Scientist: The target is the ImmA/IrrE family metallo-endopeptidase from Fannyhessea vaginae.

Target sequence: MYWDSSDYEAMSKMVIDIYLDYEIRTFPVDEKDVCRKLSVKLLRYSDFPNFVKAVSEDAFYVPPTTKNPPIIFYNDLQMNEGRRRYNVFHELKHFVCGDTEETLHDENMADFFARYFMCPIPVLISRRVSDIPTIMSDYNIGLQAANNVLNNLRNRRMRHGDKIFEHEKALVNLIEGGDEN

Starting minibinder: MDEELAEKLRREFEKLEKIKDIDSPAGRIKVKRIFKTAKKEIVVYQIFGEGSSEEALEELFEKVEKMLSLFENNDREEFKKKVRELLEELKK

Folding the sequences together gives this model.
């Protein structure tokens, strides 16, 4: 089943809205701060019994009920910091979209959401980013995610050059124009 | 067992009967989602719920894990049997 380009645009707009609504201005994005701002509880596997890890190796999202807030559990024992952070943003998509079913489509969208949240394409364009080491270092993401980001960035540049789309201008202004006294 | 947890698990596992072809790629994804949701419900109940003993919840979780293993190993007759047995147990 093919992904509709409008689905990717919808994900990017959701990320931009979160940046604007909560005035997220710096990179690398702090996943703990984002969860706090969105009122999502972020809990470590290491604080709970081992069968929590048996639900999912990396992380999982628990929707709110009358007994619990929205929660992301994540595997804090994963040694790769970029992967730990990526896993949190992946589950954050399920919170933002209110996902109740984990389809292949929803998982692919969660992966795109995570990469875009950590490395928004319009910000990379405005900063003239073009290489893996810069993506990994300045945005604190792992190699595989950085490769996917760079592939997306190259495809974007091939189709549209360095154009900043109308819906992206507010985000770029938030990030690059934040020098006000 | 807490009636609320038992009802949630029963509702989730009853979805298995509505999957037209559990061996298709889409069917297998639905089965895995059902089991992930069931495991999440047990974990949430362990952390936030009241009533059932920790030992009983651990046994329940292990039953769910065993059922998923049977499905993944393509042991369909035993899988179906264990699903029926669990659904009957959840009604008590």

Colleague: Every structure and outcome here is a computational prediction, with no lab measurement behind it.

Scientist: The first trial is F61->Y, in the binder's third helix, where the phenylalanine rests against target F51, A54 and V55. What happens?

Colleague: Predicted affinity falls, so we keep the starting design. The tyrosine hydrogen-bonds to the backbone of target F51 and still touches that residue, but loses A54 and V55. The new bond probably doesn't repay the lost nonpolar contact.

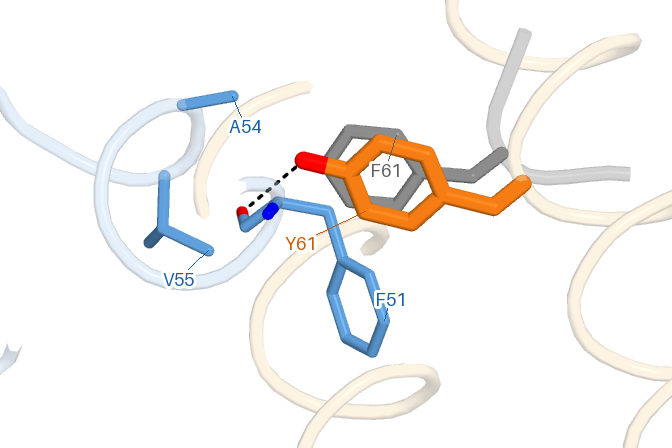
Binder F61->Y beside target F51, A54 and V55, with the old side chain gray, the new one orange and target residues blue. The close-ups each come from a single predicted structure, whose polar contacts are dashed; only those that persist from model to model count as bonds in the text.

Scientist: What about K30->R, in the second helix? That lysine has no consistent contact with the target.

Colleague: The modelled interaction is essentially unchanged, and K30 stays. Arginine keeps the positive charge and likewise finds no lasting partner.

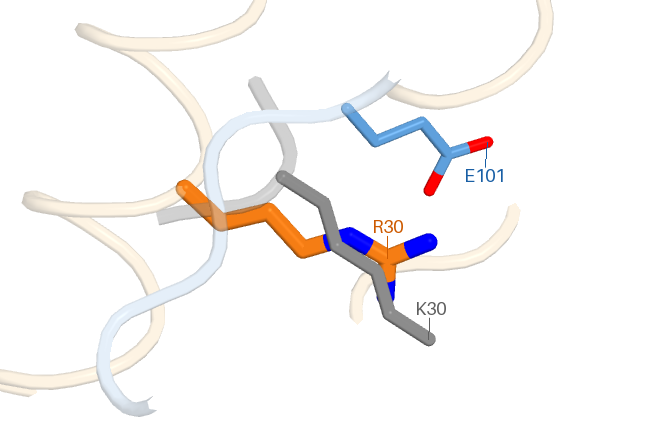
Binder K30->R, shown with target E101.

Scientist: In the same helix, V43 sits against target F51 and V55. How does V43->Q fare?

Colleague: Predicted affinity falls sharply, and the substitution is dropped. The binder can no longer be placed reliably, so there are no new contacts to read. A longer, polar side chain probably fits poorly against this hydrophobic patch.

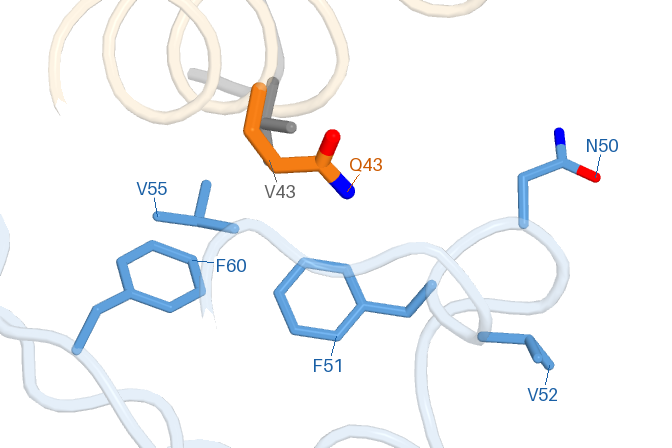
Binder V43->Q among target F51, V52, V55 and F60.

Scientist: Next come R33->H, K36->I and F48->W together, all in the second helix. R33 touches target E102, K36 touches target V55 and forms a salt bridge with E102, and the binder's F48 lies against target N68 and I71.

Colleague: The modelled interaction gets weaker, so none is kept. H33 touches target E101 and E102, bonding to the latter's backbone, and W48 adds target K41 and P69. But I36 loses the salt bridge and only grazes target V55, which binder V43 also stops touching. Those losses may outweigh the gains, though no single substitution can be blamed.

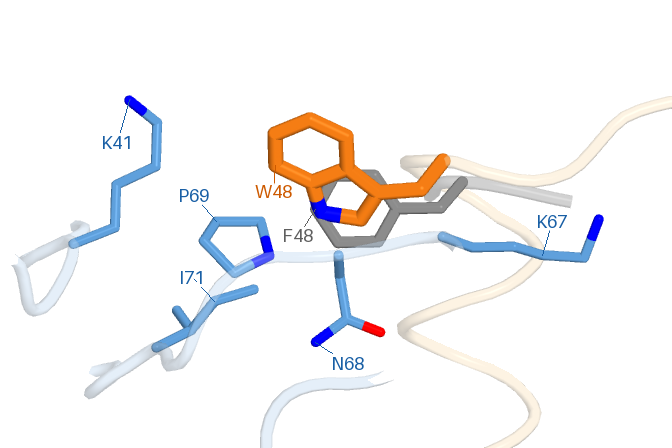
Binder F48->W near target K41, N68, P69 and I71.

Scientist: And I47->L? This second-helix isoleucine meets target F48 and F73.

Colleague: Predicted affinity holds level, and I47 remains. Leucine reaches the same two rings, suggesting that either hydrophobic shape serves.

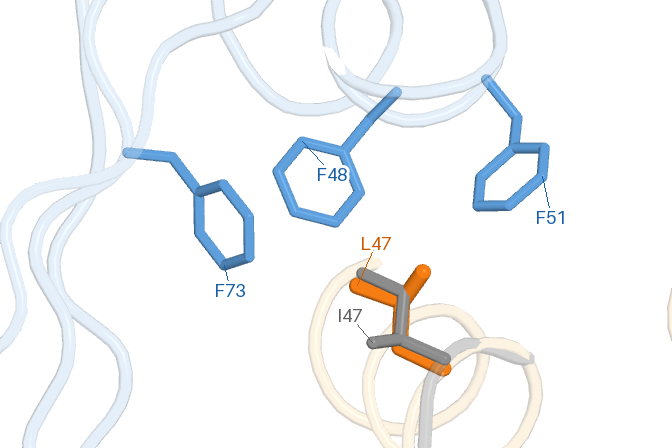
Binder I47->L with target F48, F51 and F73.

Scientist: Now take E4->Q, K40->P and V43->D. E4, in the first helix, forms a salt bridge with target K67. K40, in the second, lies along target V55 and F60 and hydrogen-bonds to the backbone of Y61. V43 contacts target F51 and V55.

Colleague: The modelled interaction gets far weaker, with no dependable bound arrangement, and all three are discarded. Proline may disrupt the helix, and aspartate would put a charge against nonpolar residues, but their effects can't be separated.

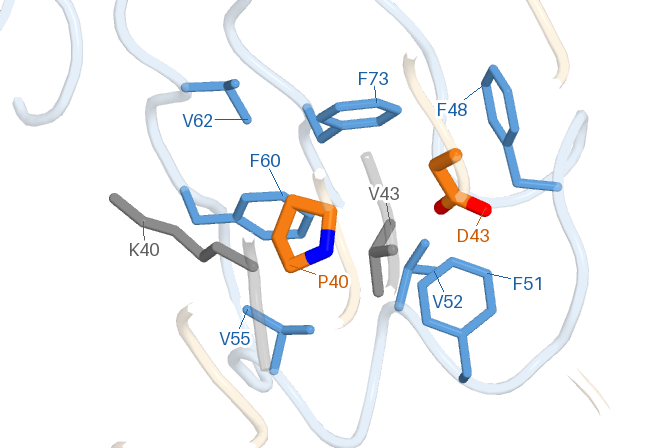
Binder K40->P and V43->D facing target F51, V55, F60 and V62.

Scientist: Suppose those same residues, with the same starting contacts, become E4->Q, K40->A and V43->H?

Colleague: Again predicted affinity falls steeply and the binder's placement is uncertain, so the starting design remains the current lead. No proline is involved this time. All three large losses share a polar replacement for V43, which points to that position, though only V43->Q isolates it.

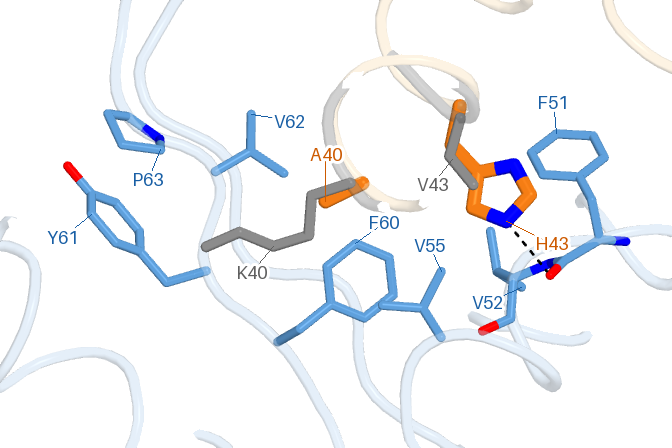
Binder V43->H and K40->A near target F51, V55, F60 and Y61.

Scientist: Back at binder F61, which touches target F51, A54 and V55, what does F61->L do?

Colleague: Predicted affinity rises, making this the current lead. Leucine touches only target A54, while binder I47 gains target F51 and binder E4 loses its salt bridge. The smaller side chain may let the second helix settle against F51, which bulky tyrosine would not encourage.

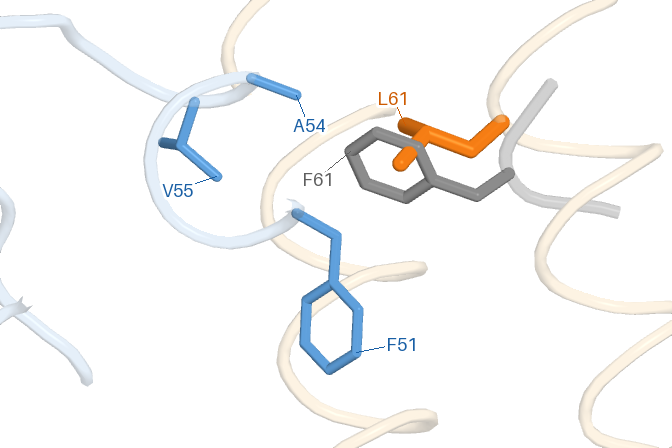
Binder F61->L beside target F51, A54 and V55.

Scientist: In this lead, binder R33 touches target E102 and E107, forming a salt bridge with E102. What follows from R33->D?

Colleague: Little changes in the modelled interaction, so R33 stays. Aspartate sits close to the like charges of target E101 and E102, but hydrogen-bonds to the E102 backbone. Binder E4 and K30 gain salt bridges while K15 loses one. These shifts may offset the charge reversal.

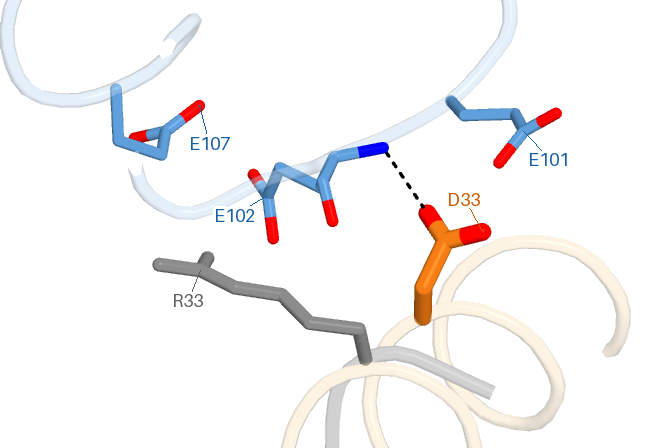
Binder R33->D near target E101, E102 and E107.

Scientist: How about P25->E, early in the second helix, where proline makes no regular target contact?

Colleague: Predicted affinity is about the same, and the substitution isn't kept. Glutamate doesn't engage the target either. Binder R33 picks up target T103 and L104, with no evident benefit.

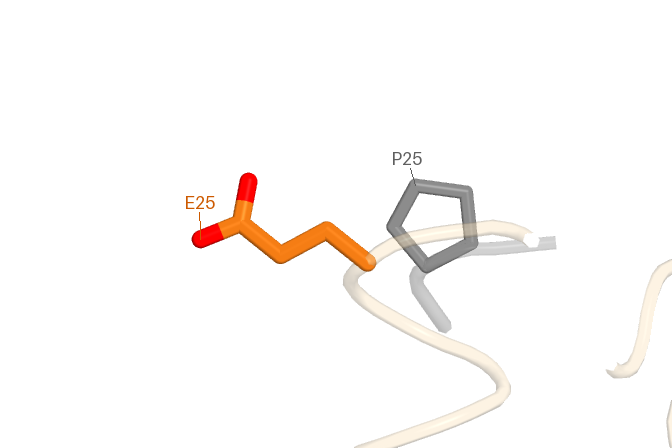
Binder P25->E, with no target residue near enough to draw.

Scientist: A turn along the helix, I29 also lacks a stable target contact. What does I29->F give?

Colleague: A stronger modelled interaction, and it joins L61 in the current lead. The ring reaches target T103 and L104, probably adding buried surface that isoleucine couldn't cover. Binder K40 also gains a salt bridge with target E102, while binder K36 loses its packing against that residue.

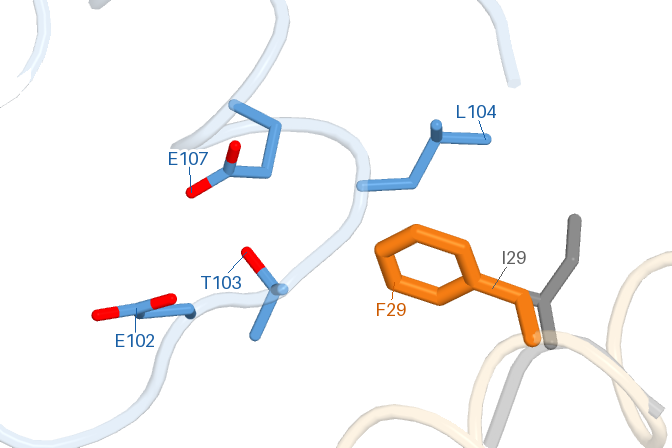
Binder I29->F with target E102, T103, L104 and E107.

Scientist: In the third helix, E65 just brushes target A54. What happens with E65->Q?

Colleague: Predicted affinity stays put, and so does E65. Glutamine makes the same glancing contact, so the charge seems unimportant here.

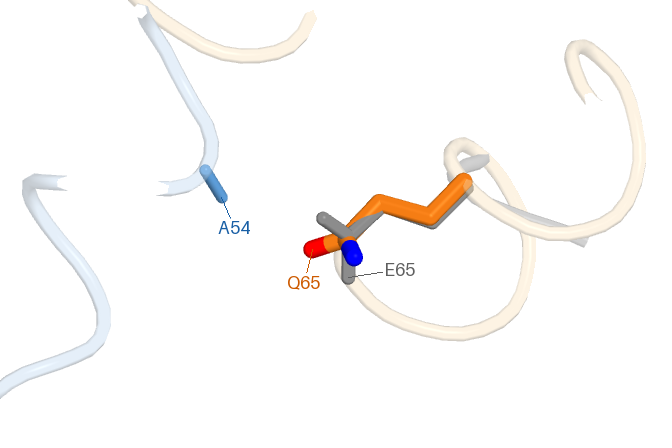
Binder E65->Q beside target A54.

Scientist: And R33->S? In the current lead, that arginine leans on target E102.

Colleague: The modelled interaction is about as strong as before, so the lead stands. Serine bonds to the backbone of target E102, and binder F29 and K36 gain contact with E102 as binder K40 loses its salt bridge. Like aspartate, serine suggests that arginine is dispensable here.

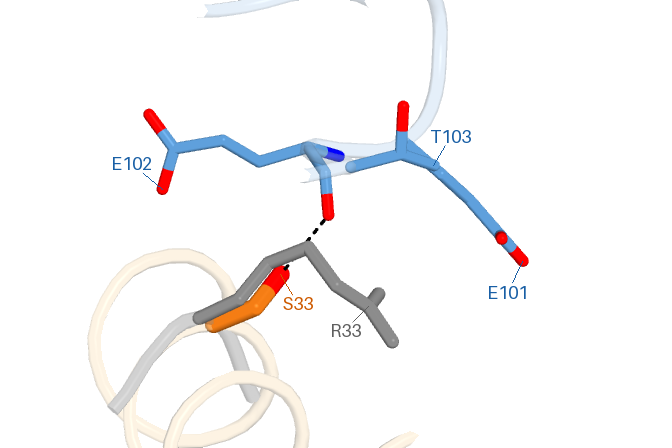
Binder R33->S near target E101, E102 and T103.

Scientist: The next trial combines K40->A, V44->M and K92->S. K40 contacts target V55, F60, the Y61 backbone and E102. V44, one turn further on, touches target V62, and K92, at the binder's tail, has no steady partner.

Colleague: There is no real shift in predicted affinity, and none is adopted. A40 keeps target V55 and F60 but loses the hydrogen bond and salt bridge, while M44 spreads across target V62, N68, I71 and F73. Gains may balance losses. Tolerance of alanine here also fits V43->H being the main problem earlier, although the background differs.

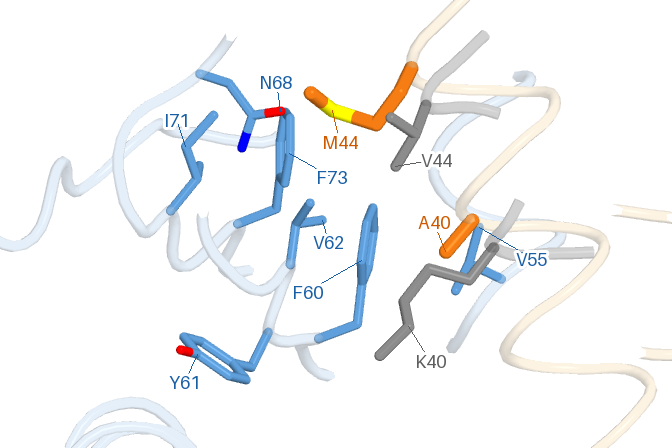
Binder K40->A and V44->M with target V55, F60, V62, I71 and F73.

Scientist: What about V44->M alone, starting from valine's contact with target V62?

Colleague: The modelled interaction is much the same, so valine stays. This time methionine touches only target V62, which binder K40 also reaches. Extra length alone seems to add little.

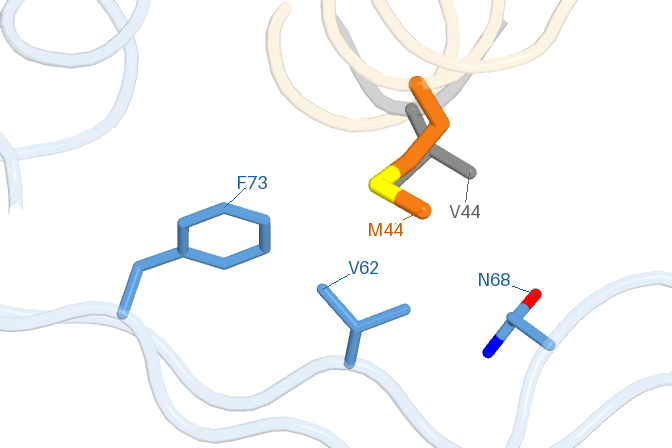
Binder V44->M near target V62, N68 and F73.

Scientist: Now V44->M comes with Q46->L and E58->M. V44 touches target V62, its second-helix neighbor Q46 touches target F51, and E58, in the third helix, has no persistent contact.

Colleague: Predicted affinity rises, and all three are kept. L46 and M58 both lie against target F51, M44 meets target V62 and F73, and binder K40 adds target V62. Surrounding the F51 ring with nonpolar side chains plausibly helps. Since V44->M was neutral alone, one or both of the others probably matter, perhaps in concert with it.

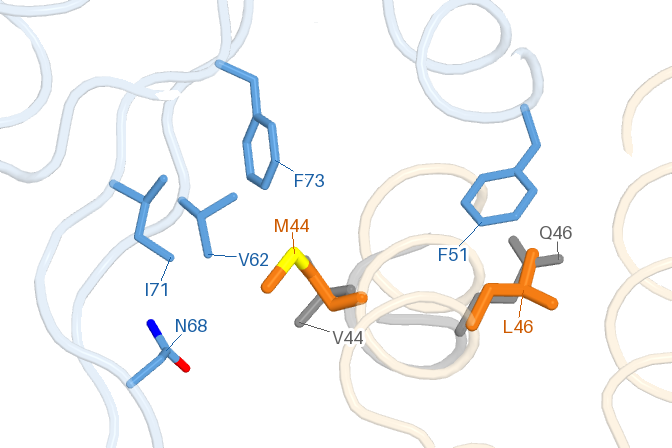
Binder V44->M and Q46->L with target F51, V62 and F73.

Scientist: Which design is best overall?

Colleague: That one, carrying I29->F, V44->M, Q46->L, E58->M and F61->L. Its modelled interaction is far stronger than the starting design's, and its interface is predicted with confidence.

Final sequence: MDEELAEKLRREFEKLEKIKDIDSPAGRFKVKRIFKTAKKEIVMYLIFGEGSSEEALMELLEKVEKMLSLFENNDREEFKKKVRELLEELKK

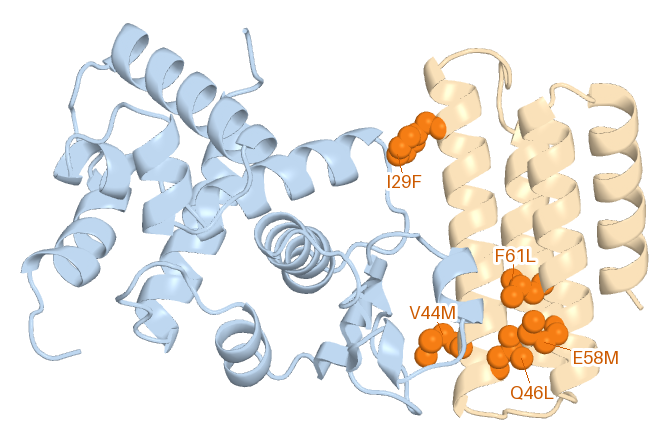
The final complex, with the target pale blue, the binder pale orange and side chains that differ from the start as orange spheres.

Scientist: So what does this target want from a binder?

Colleague: The predictions favor a hydrophobic face on the binder's second helix. At its center, small, nonpolar V43 meets target F51, V52 and V55. Isoleucine or leucine at binder position 47 covers target F48 and F73. Binder M44, L46 and M58 are favored as a group around target V62, F73 and F51. Leucine is preferred to either aromatic tried at binder position 61, while phenylalanine at 29 extends the interface to target T103 and L104.

Binder K15, R33, K36 and K40 pair with the acidic patch of target E101, E102 and E107, though position 33 also accepts serine or aspartate. The predictions argue most strongly against polar or charged residues at binder position 43. Proline at 40 and isoleucine at 36 also warrant caution, though each was seen only in combination.